Q: What surface of the target does the binder cover? The target is a DUF2493 domain-containing protein from Ferrimicrobium, possibly just one domain of it.

Target sequence: MRVIVCGGRDYRNSDVIRERLTQLQAVEPMAVIVHGAAPGADLLAGHIAGTLGYRVEAYPADWARHGKAAGPIRNHEMFDAGADLVIAFPGGRGAQDMINRAEKAGVRVERIEPKPTETETGQRCE

Starting binder, a 94-residue minibinder: SVEEVLERIRRRPPRSIEERAEILEGARSTDEAIEVIMRAFPDMPVEAARQLFAYVASKEAKSLEELEEAMREADEFFERLERLAEERERARRQ

In silico complex, binder last:
């Protein structure tokens, strides 16, 4: 099983990432964690997955070859290698691109909602 | 030194992100890393430079604490590089 992880470049909530990857490991012990090596969610998830014992595959964007299209092309390559699930942590237009690709292909997308502390804007909608 | 790094790049330009990462692994400080990027890869978009720096730092992290520190360093790096790129652009327009 191949699981793509994506999210915002500024996402820093490692506890949420660890919790979700631990839950996933309990039901998919042979899952491979695939990420785009972006700052934030991607790199945190890759590191945490490694410490949990997951096999991890990183797909860094090749700006020298593709210029500004490197991110979308890297996302295409990740998805083309196979995806059974996309876990999208909060944030980022890059995460939205991966979500769009998964929806078009009929691949399940699990969006992780921000915890109340992650919204940290002081907004308290009851 | 930065000069030695630049001469090496001239002789054998990097062809991959891994080769570029190896170049930055030799930098001894954030200031040195910025200078290498600005001089060796002047056409690199700021976002790409941020990704490269963060990627290198994440490979070297041995703990979650080190990784979190690396992410803060990458944020500082991004802000500095973005400002330098803006200053360069403004100077060109004058």
């Amino acid at each position: 099983m191949r699981v793509i992880v994506c999210g915002g470049r500024d996402y820093r909530n490692s506890d949420v990432i660890r919790e979700r990857l631990t839950q996933l490991q309990a039901v998919e012990p042979m899952a491979v964690i695939v990420h785009g090596a972006a700052p934030g969610a991607d790199l945190l998830a890759g590191h945490i997955a490694g410490t949990l014992g997951y096999r991890v595959e990183a797909y860094p964007a090749d700006w020298a070859r593709h210029g500004k299209a490197a991110g979308p092309i890297r996302n295409h390559e990740m998805f083309d290698a196979g995806a059974d699930l996309v876990i999208a942590f909060p944030g980022g237009r890059g995460a939205q691109d991966m979500i769009n690709r998964a929806e078009k292909a009929g691949v399940r997308v699990e969006r992780i909602e921000p915890k109340p502390t992650e919204t940290e804007t002081g907004q308290r909608c009851e | 030194s930065v000069e030695e790094v630049l001469e090496r790049i001239r002789r054998r330009p990097p062809r991959s992100i891994e080769e570029r990462a190896e170049i930055l692994e030799g930098a001894r400080s954030t200031d040195e890393a910025i200078e290498v990027i600005m001089r060796a890869f002047p056409d690199m978009p700021v976002e790409a430079a941020r990704q490269l720096f963060a990627y290198v730092a994440s490979k070297e992290a041995k703990s979650l604490e080190e990784l979190e520190e690396a992410m803060r360093e990458a944020d500082e790096f991004f802000e500095r590089l973005e400002r330098l790129a803006e200053e360069r652009e403004r100077a060109r327009r004058q």

A: It covers a patch of loops and helices. The target offers charge at R9, D10 and R12, largely nonpolar surface at A37, P39, P60 and W63, and a helical face bearing L43, L44, H47 and I48. The binder meets these mainly with its fourth and fifth helices. All structures and binding effects here are computed predictions, not experimental results.

Q: Each round alters the binder and compares it with the reference, the best design so far. What does I17V do?

A: Computed binding goes up, and V17 enters the reference. In the binder's second helix, isoleucine rests against the target's P60. Valine keeps that contact and also reaches the target's D62, so the shorter branched side chain may settle more closely against this loop.

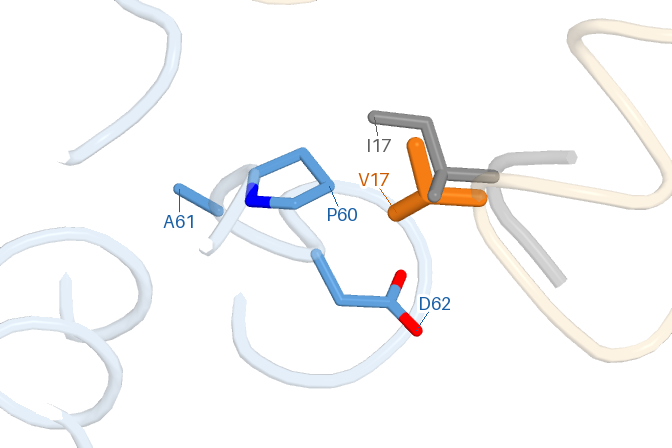
Close-up of I17V with target P60, A61 and D62, showing the old side chain in gray, the new one in orange and target residues in blue. Here and below, any dashes link polar atoms that lie close in one sampled model; the text counts only contacts that most of the models share.

Q: And M71L together with F78E, both in the fifth helix?

A: The pair is expected to help, and both are kept. L71 lies against the target's R12, P39 and L44, just as methionine does, while neither residue at position 78 makes a lasting target contact at this stage. Leucine may fill its site with less flexibility, and glutamate may suit an exposed position, but the credit cannot be divided.

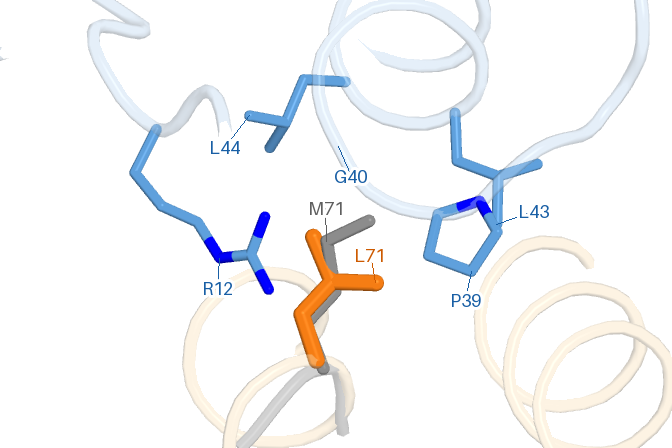
Close-up of M71L with target R12, P39, G40, L43 and L44.

Q: What comes of V2L?

A: Predicted binding is about the same, so the reference stands. Position 2 is in the binder's first helix, where neither valine nor leucine engages the target.

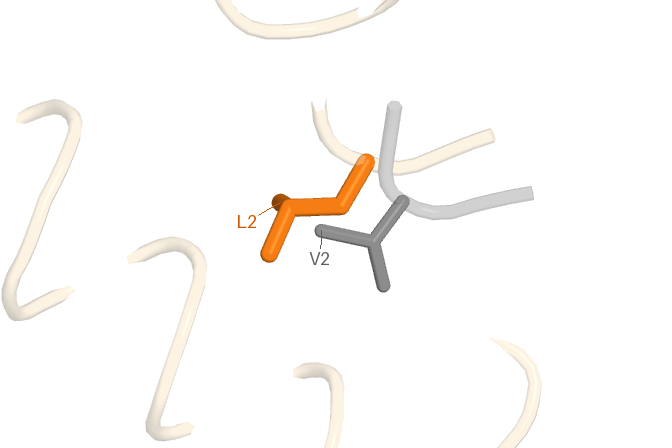
Close-up of V2L, with no target residue near enough to draw.

Q: How does D75E fare?

A: Predicted binding is stronger, and E75 is carried forward. Both acids, in the fifth helix, form a salt bridge with the target's R12 while sitting near its like-charged D10. The partners are unchanged, but glutamate's extra carbon may allow a more comfortable approach to the arginine.

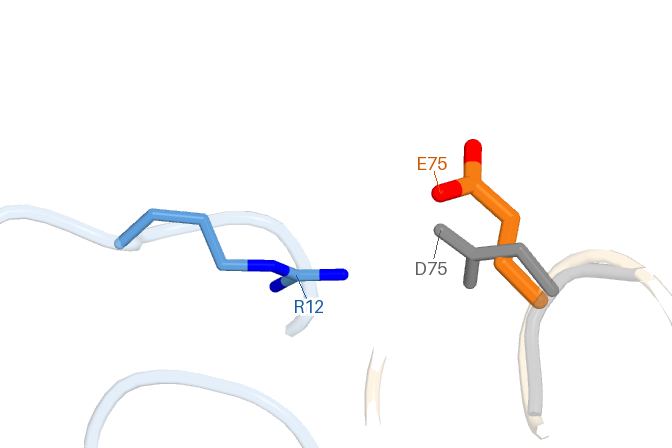
Close-up of D75E with target R12.

Q: What about R20K with S63Y?

A: Together they are expected to hurt, and neither is kept. R20, in the second helix, makes a salt bridge with the target's D62 and leans on its A64. Lysine loses the bridge and only grazes that alanine. The binder's loop position 63 brushes the target's H47 as either serine or tyrosine, and the binder's L64 loses contact with the target's S14. The missing bridge is a plausible cause, though neither substitution is tested alone.

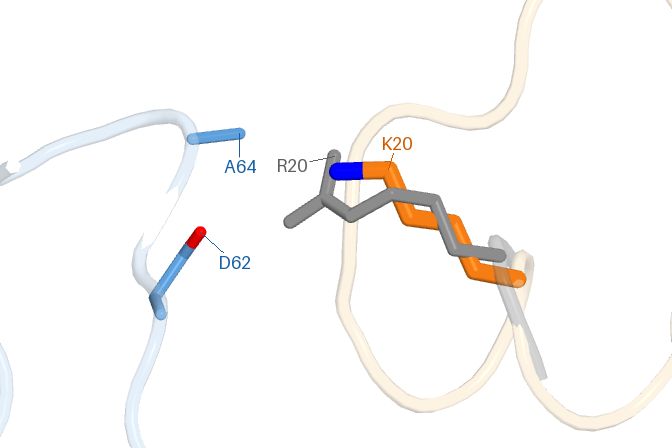
Close-up of R20K with target D62 and A64.

Q: Does R15Q make a difference?

A: Computed binding holds level, and R15 stays. This binder loop arginine only skims the target's D62, and glutamine has no regular contact at all, so there seems to be little to lose.

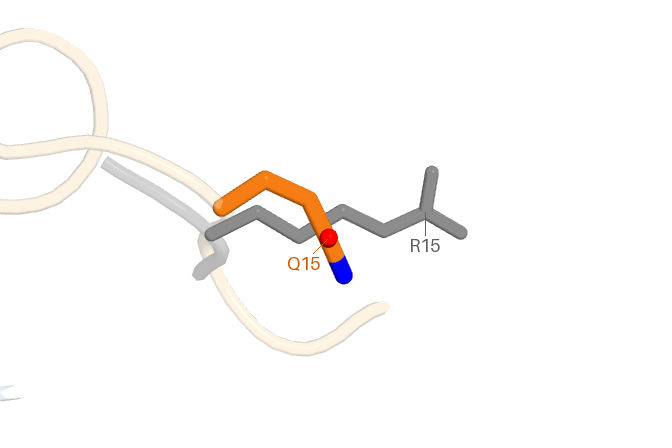
Close-up of R15Q, with no target residue within drawing range.

Q: What happens with E47F?

A: There is no clear change in predicted binding, and the reference keeps E47. That glutamate, in the fourth helix, pairs with the target's R9 and touches its W63. Phenylalanine gives up the salt bridge but still lies against the tryptophan. Either the bridge contributes little, or aromatic packing makes up for it.

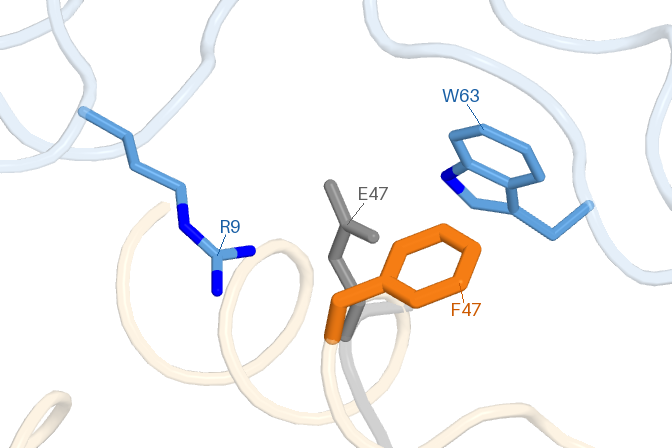
Close-up of E47F with target R9 and W63.

Q: And Y55G?

A: Computed binding goes down, so Y55 remains. From the fourth helix, the tyrosine covers the target's A37 and P60. Glycine loses both and makes only a glancing contact with the target's L43, while the binder's Q51 comes away from the target's P39. Removing the ring probably leaves a gap, and glycine may also loosen the helix.

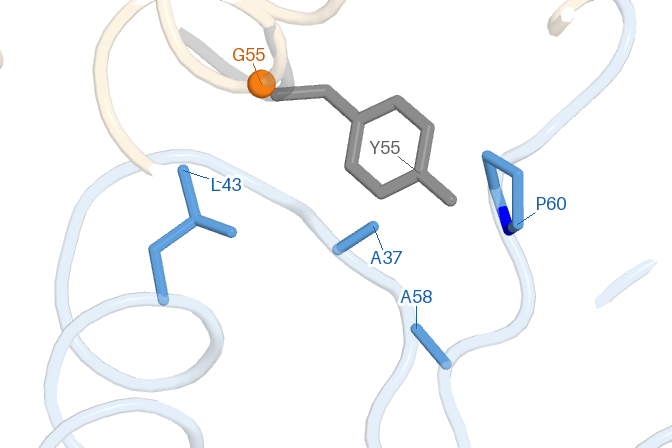
Close-up of Y55G with target A37, L43, A58 and P60.

Q: What is the effect of A61S?

A: Predicted binding hardly moves, and the substitution is set aside. In this binder loop, alanine and serine both sit at the fringe of the target's H47, and the added hydroxyl finds no evident partner.

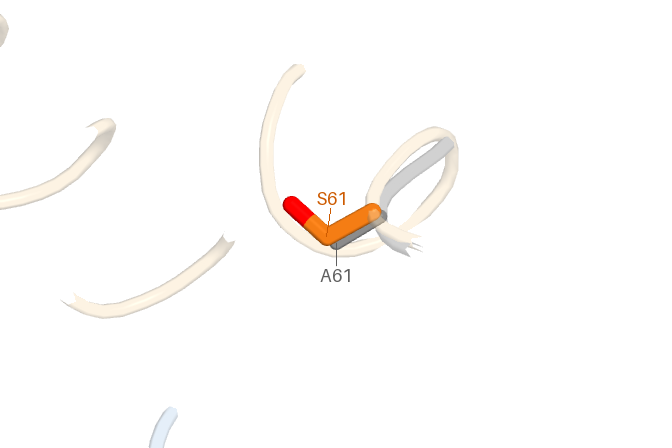
Close-up of A61S, with no target residue close enough to show.

Q: How about V46P?

A: It is expected to help, and P46 joins the reference. Neither residue has a sustained target contact, so the contacts do not explain the gain. Position 46 is at the start of the fourth helix, where proline is often well tolerated and might stiffen the backbone beside the binder's P45, which meets the target's W63.

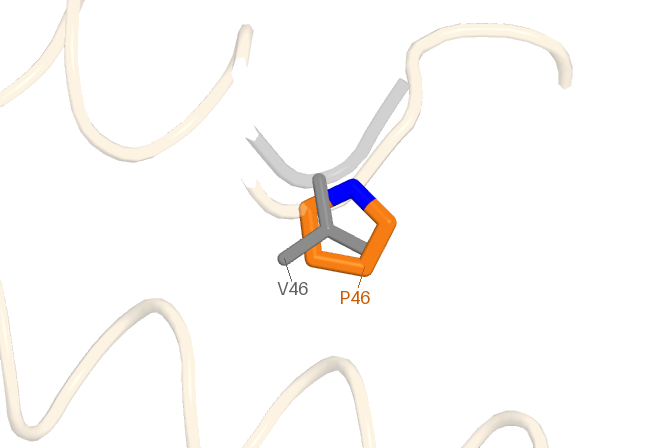
Close-up of V46P, with no target residue near enough to appear.

Q: What do V56A, E69R and A85M do as a set?

A: Predicted binding comes out stronger, and all three are adopted. Position 56 is in the fourth helix and the others are in the fifth, and none holds a target contact before or after. An effect on the binder's own fold is possible, since alanine favors helices more than valine does, but no single substitution can be credited.

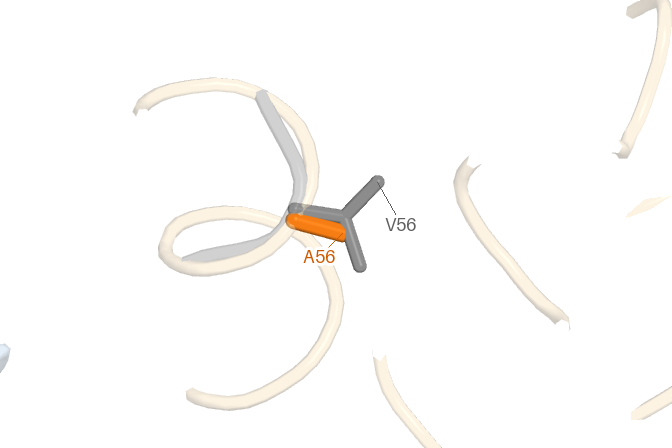
Close-up of V56A, with no target residue in drawing range.

Q: And A48I, Q51H and L64R in one round?

A: Predicted binding is weaker, and the reference is unchanged. In the fourth helix, I48 touches the target's W63 as alanine does, and H51 keeps glutamine's contact with the target's P39 while adding its A38. In the fifth, L64 nestles against the target's H47 and I48. Arginine retains the backbone hydrogen bond to H47 but trades that packing for contact with the target's S14. Putting a charge on a nonpolar site may be the cost, although the other substitutions could contribute.

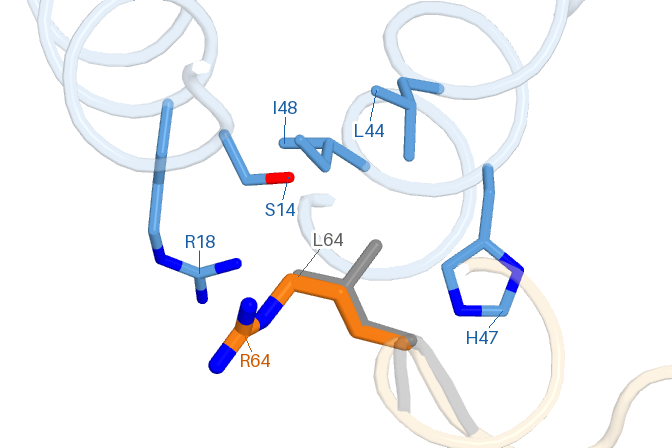
Close-up of L64R with target S14, R18, L44, H47 and I48.

Q: What does E78R do?

A: Computed binding is essentially unchanged, and E78 stays. In the current reference, this glutamate forms a salt bridge with the target's R9. Arginine has no steady partner, and the bridge from the binder's E75 to the target's R12 also disappears. However, the binder's R50 is no longer close to the like-charged R9, and that relief may offset the losses.

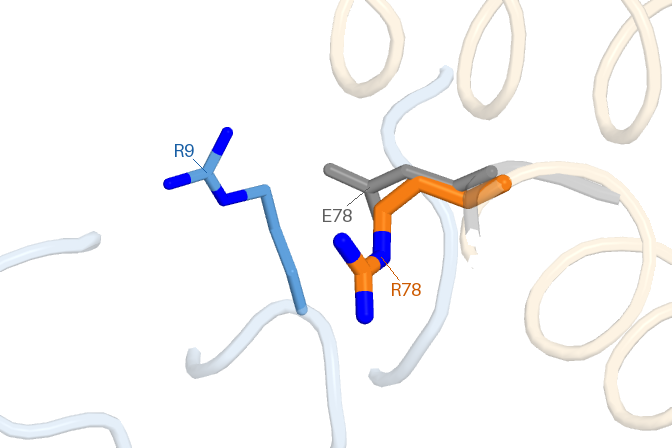
Close-up of E78R with target R9.

Q: How does Q51R turn out?

A: It is expected neither to help nor to hurt, so Q51 is retained. Both side chains lie against the target's P39. Arginine also brings positive charge near the target's R9, with no apparent net penalty.

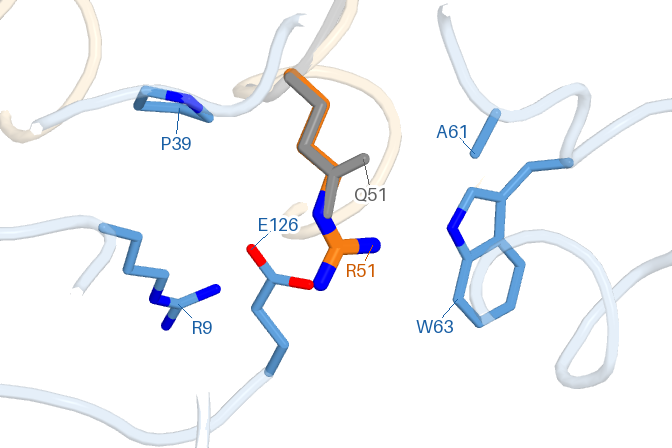
Close-up of Q51R with target R9, P39, A61, W63 and E126.

Q: What about E78D?

A: Computed binding goes down sharply, and the substitution is dropped. The shorter acid loses the salt bridge to the target's R9. The binder's R50 also loses its bridge to the target's D10 and its packing on P39, and moves away from R12. Since arginine at 78 gives up the R9 bridge without a similar drop, the disturbance of R50 is the likelier explanation. Aspartate's poorer fit in helices might contribute.

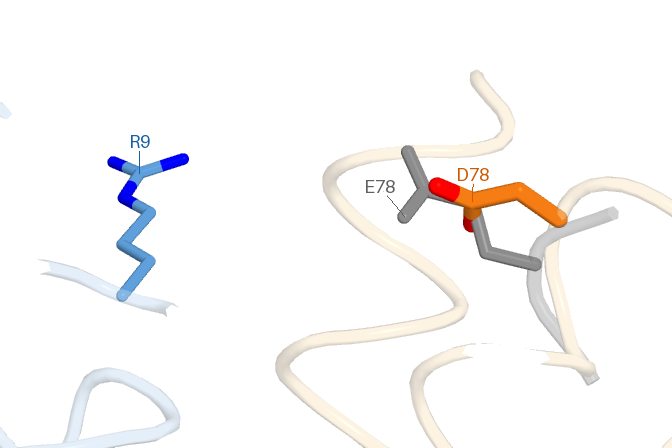
Close-up of E78D with target R9.

Q: And A61S combined with E68V and E78K?

A: Predicted binding is far weaker, and none is carried forward. In the reference, the binder's A61 grazes the target's H47, E68 hydrogen-bonds to its S14, and E78 pairs with its R9. The variant has no reliably predicted placement, so its contacts cannot be read. A61S alone is neutral, which points toward the fifth-helix substitutions, separately or together: valine cannot make that side-chain hydrogen bond, and lysine reverses a charge.

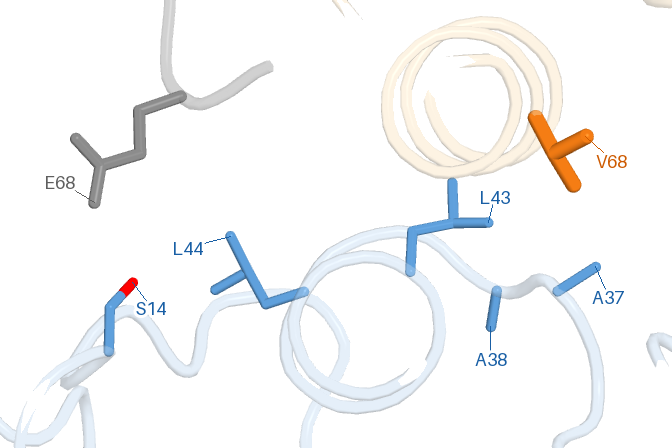
Close-up of E68V, with the variant laid onto the earlier design's pose, beside target S14, A37, A38, L43 and L44.

Q: What happens with A48F?

A: Computed binding stays about where it is, and the binder keeps A48. Phenylalanine preserves alanine's contact with the target's W63 and extends to its A70. There appears to be room for a ring, but no clear reward.

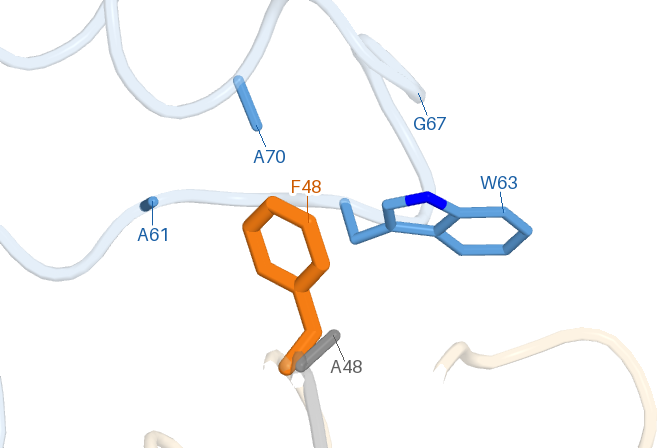
Close-up of A48F with target A61, W63, G67 and A70.

Q: And L67F?

A: This substitution is expected to hurt, so L67 stays. The leucine, in the fifth helix, fits against the target's L44 and H47. Phenylalanine keeps both and adds the target's L43, but the binder's S58 loses its own contact with L43. The larger ring may crowd out its neighbor.

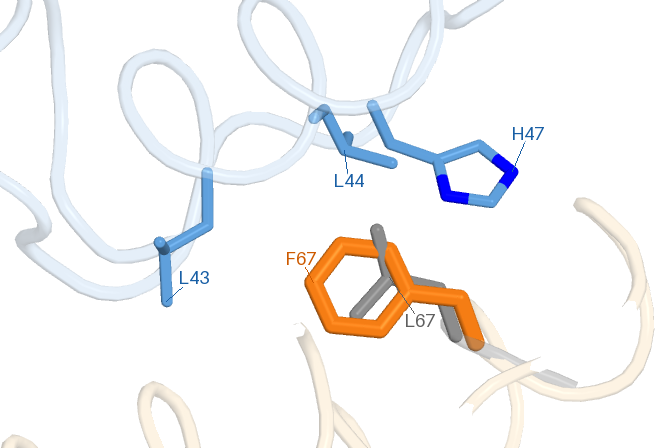
Close-up of L67F with target L43, L44 and H47.

Q: Which design is best overall?

A: It is the reference carrying I17V, M71L, F78E, D75E, V46P, V56A, E69R and A85M. Its predicted binding is far stronger than the starting design's, and its interface is modelled with confidence.

Final binder: SVEEVLERIRRRPPRSVEERAEILEGARSTDEAIEVIMRAFPDMPPEAARQLFAYAASKEAKSLEELERALREAEEFEERLERLMEERERARRQ

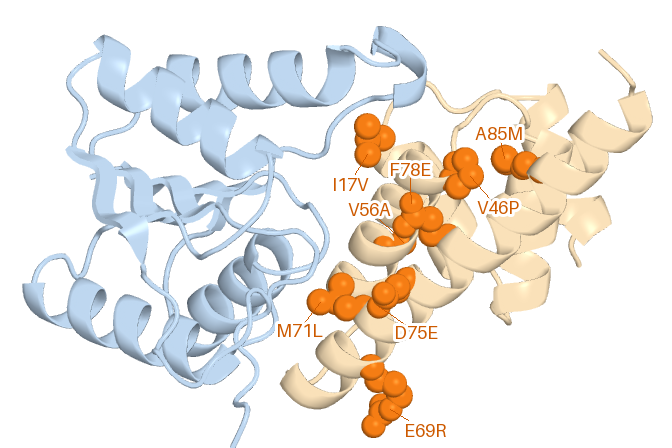
The whole final complex, with the target in pale blue, the binder in pale orange and side chains that differ from the start as orange spheres.

Q: What does this target want from a binder?

A: The predictions favor well-fitted nonpolar contacts bordered by polar ones. On the binder, that means an aromatic Y55 over the target's A37 and P60, a compact V17 beside P60, and leucines at 64, 67 and 71 along the target's P39, L44, H47 and I48. Binder P45 and A48 meet the target's W63, Q51 and A54 meet its P39, and S58 meets its L43.

Among polar contacts, the favored design pairs binder R20 with target D62, R50 with D10, E68 with S14, E75 with R12, and E47 and E78 with R9, although the bridges to R9 each appear dispensable. Glutamate is preferred to aspartate at both 75 and 78. Away from the contacts, the predictions favor P46 and the set of A56, R69 and M85.

They disfavor glycine at 55, phenylalanine at 67 and aspartate at 78. Lysine at 20, arginine at 64, valine at 68 and lysine at 78 also merit caution, though each appears only alongside other substitutions. Extra bulk at 48 or 51 brings no predicted gain.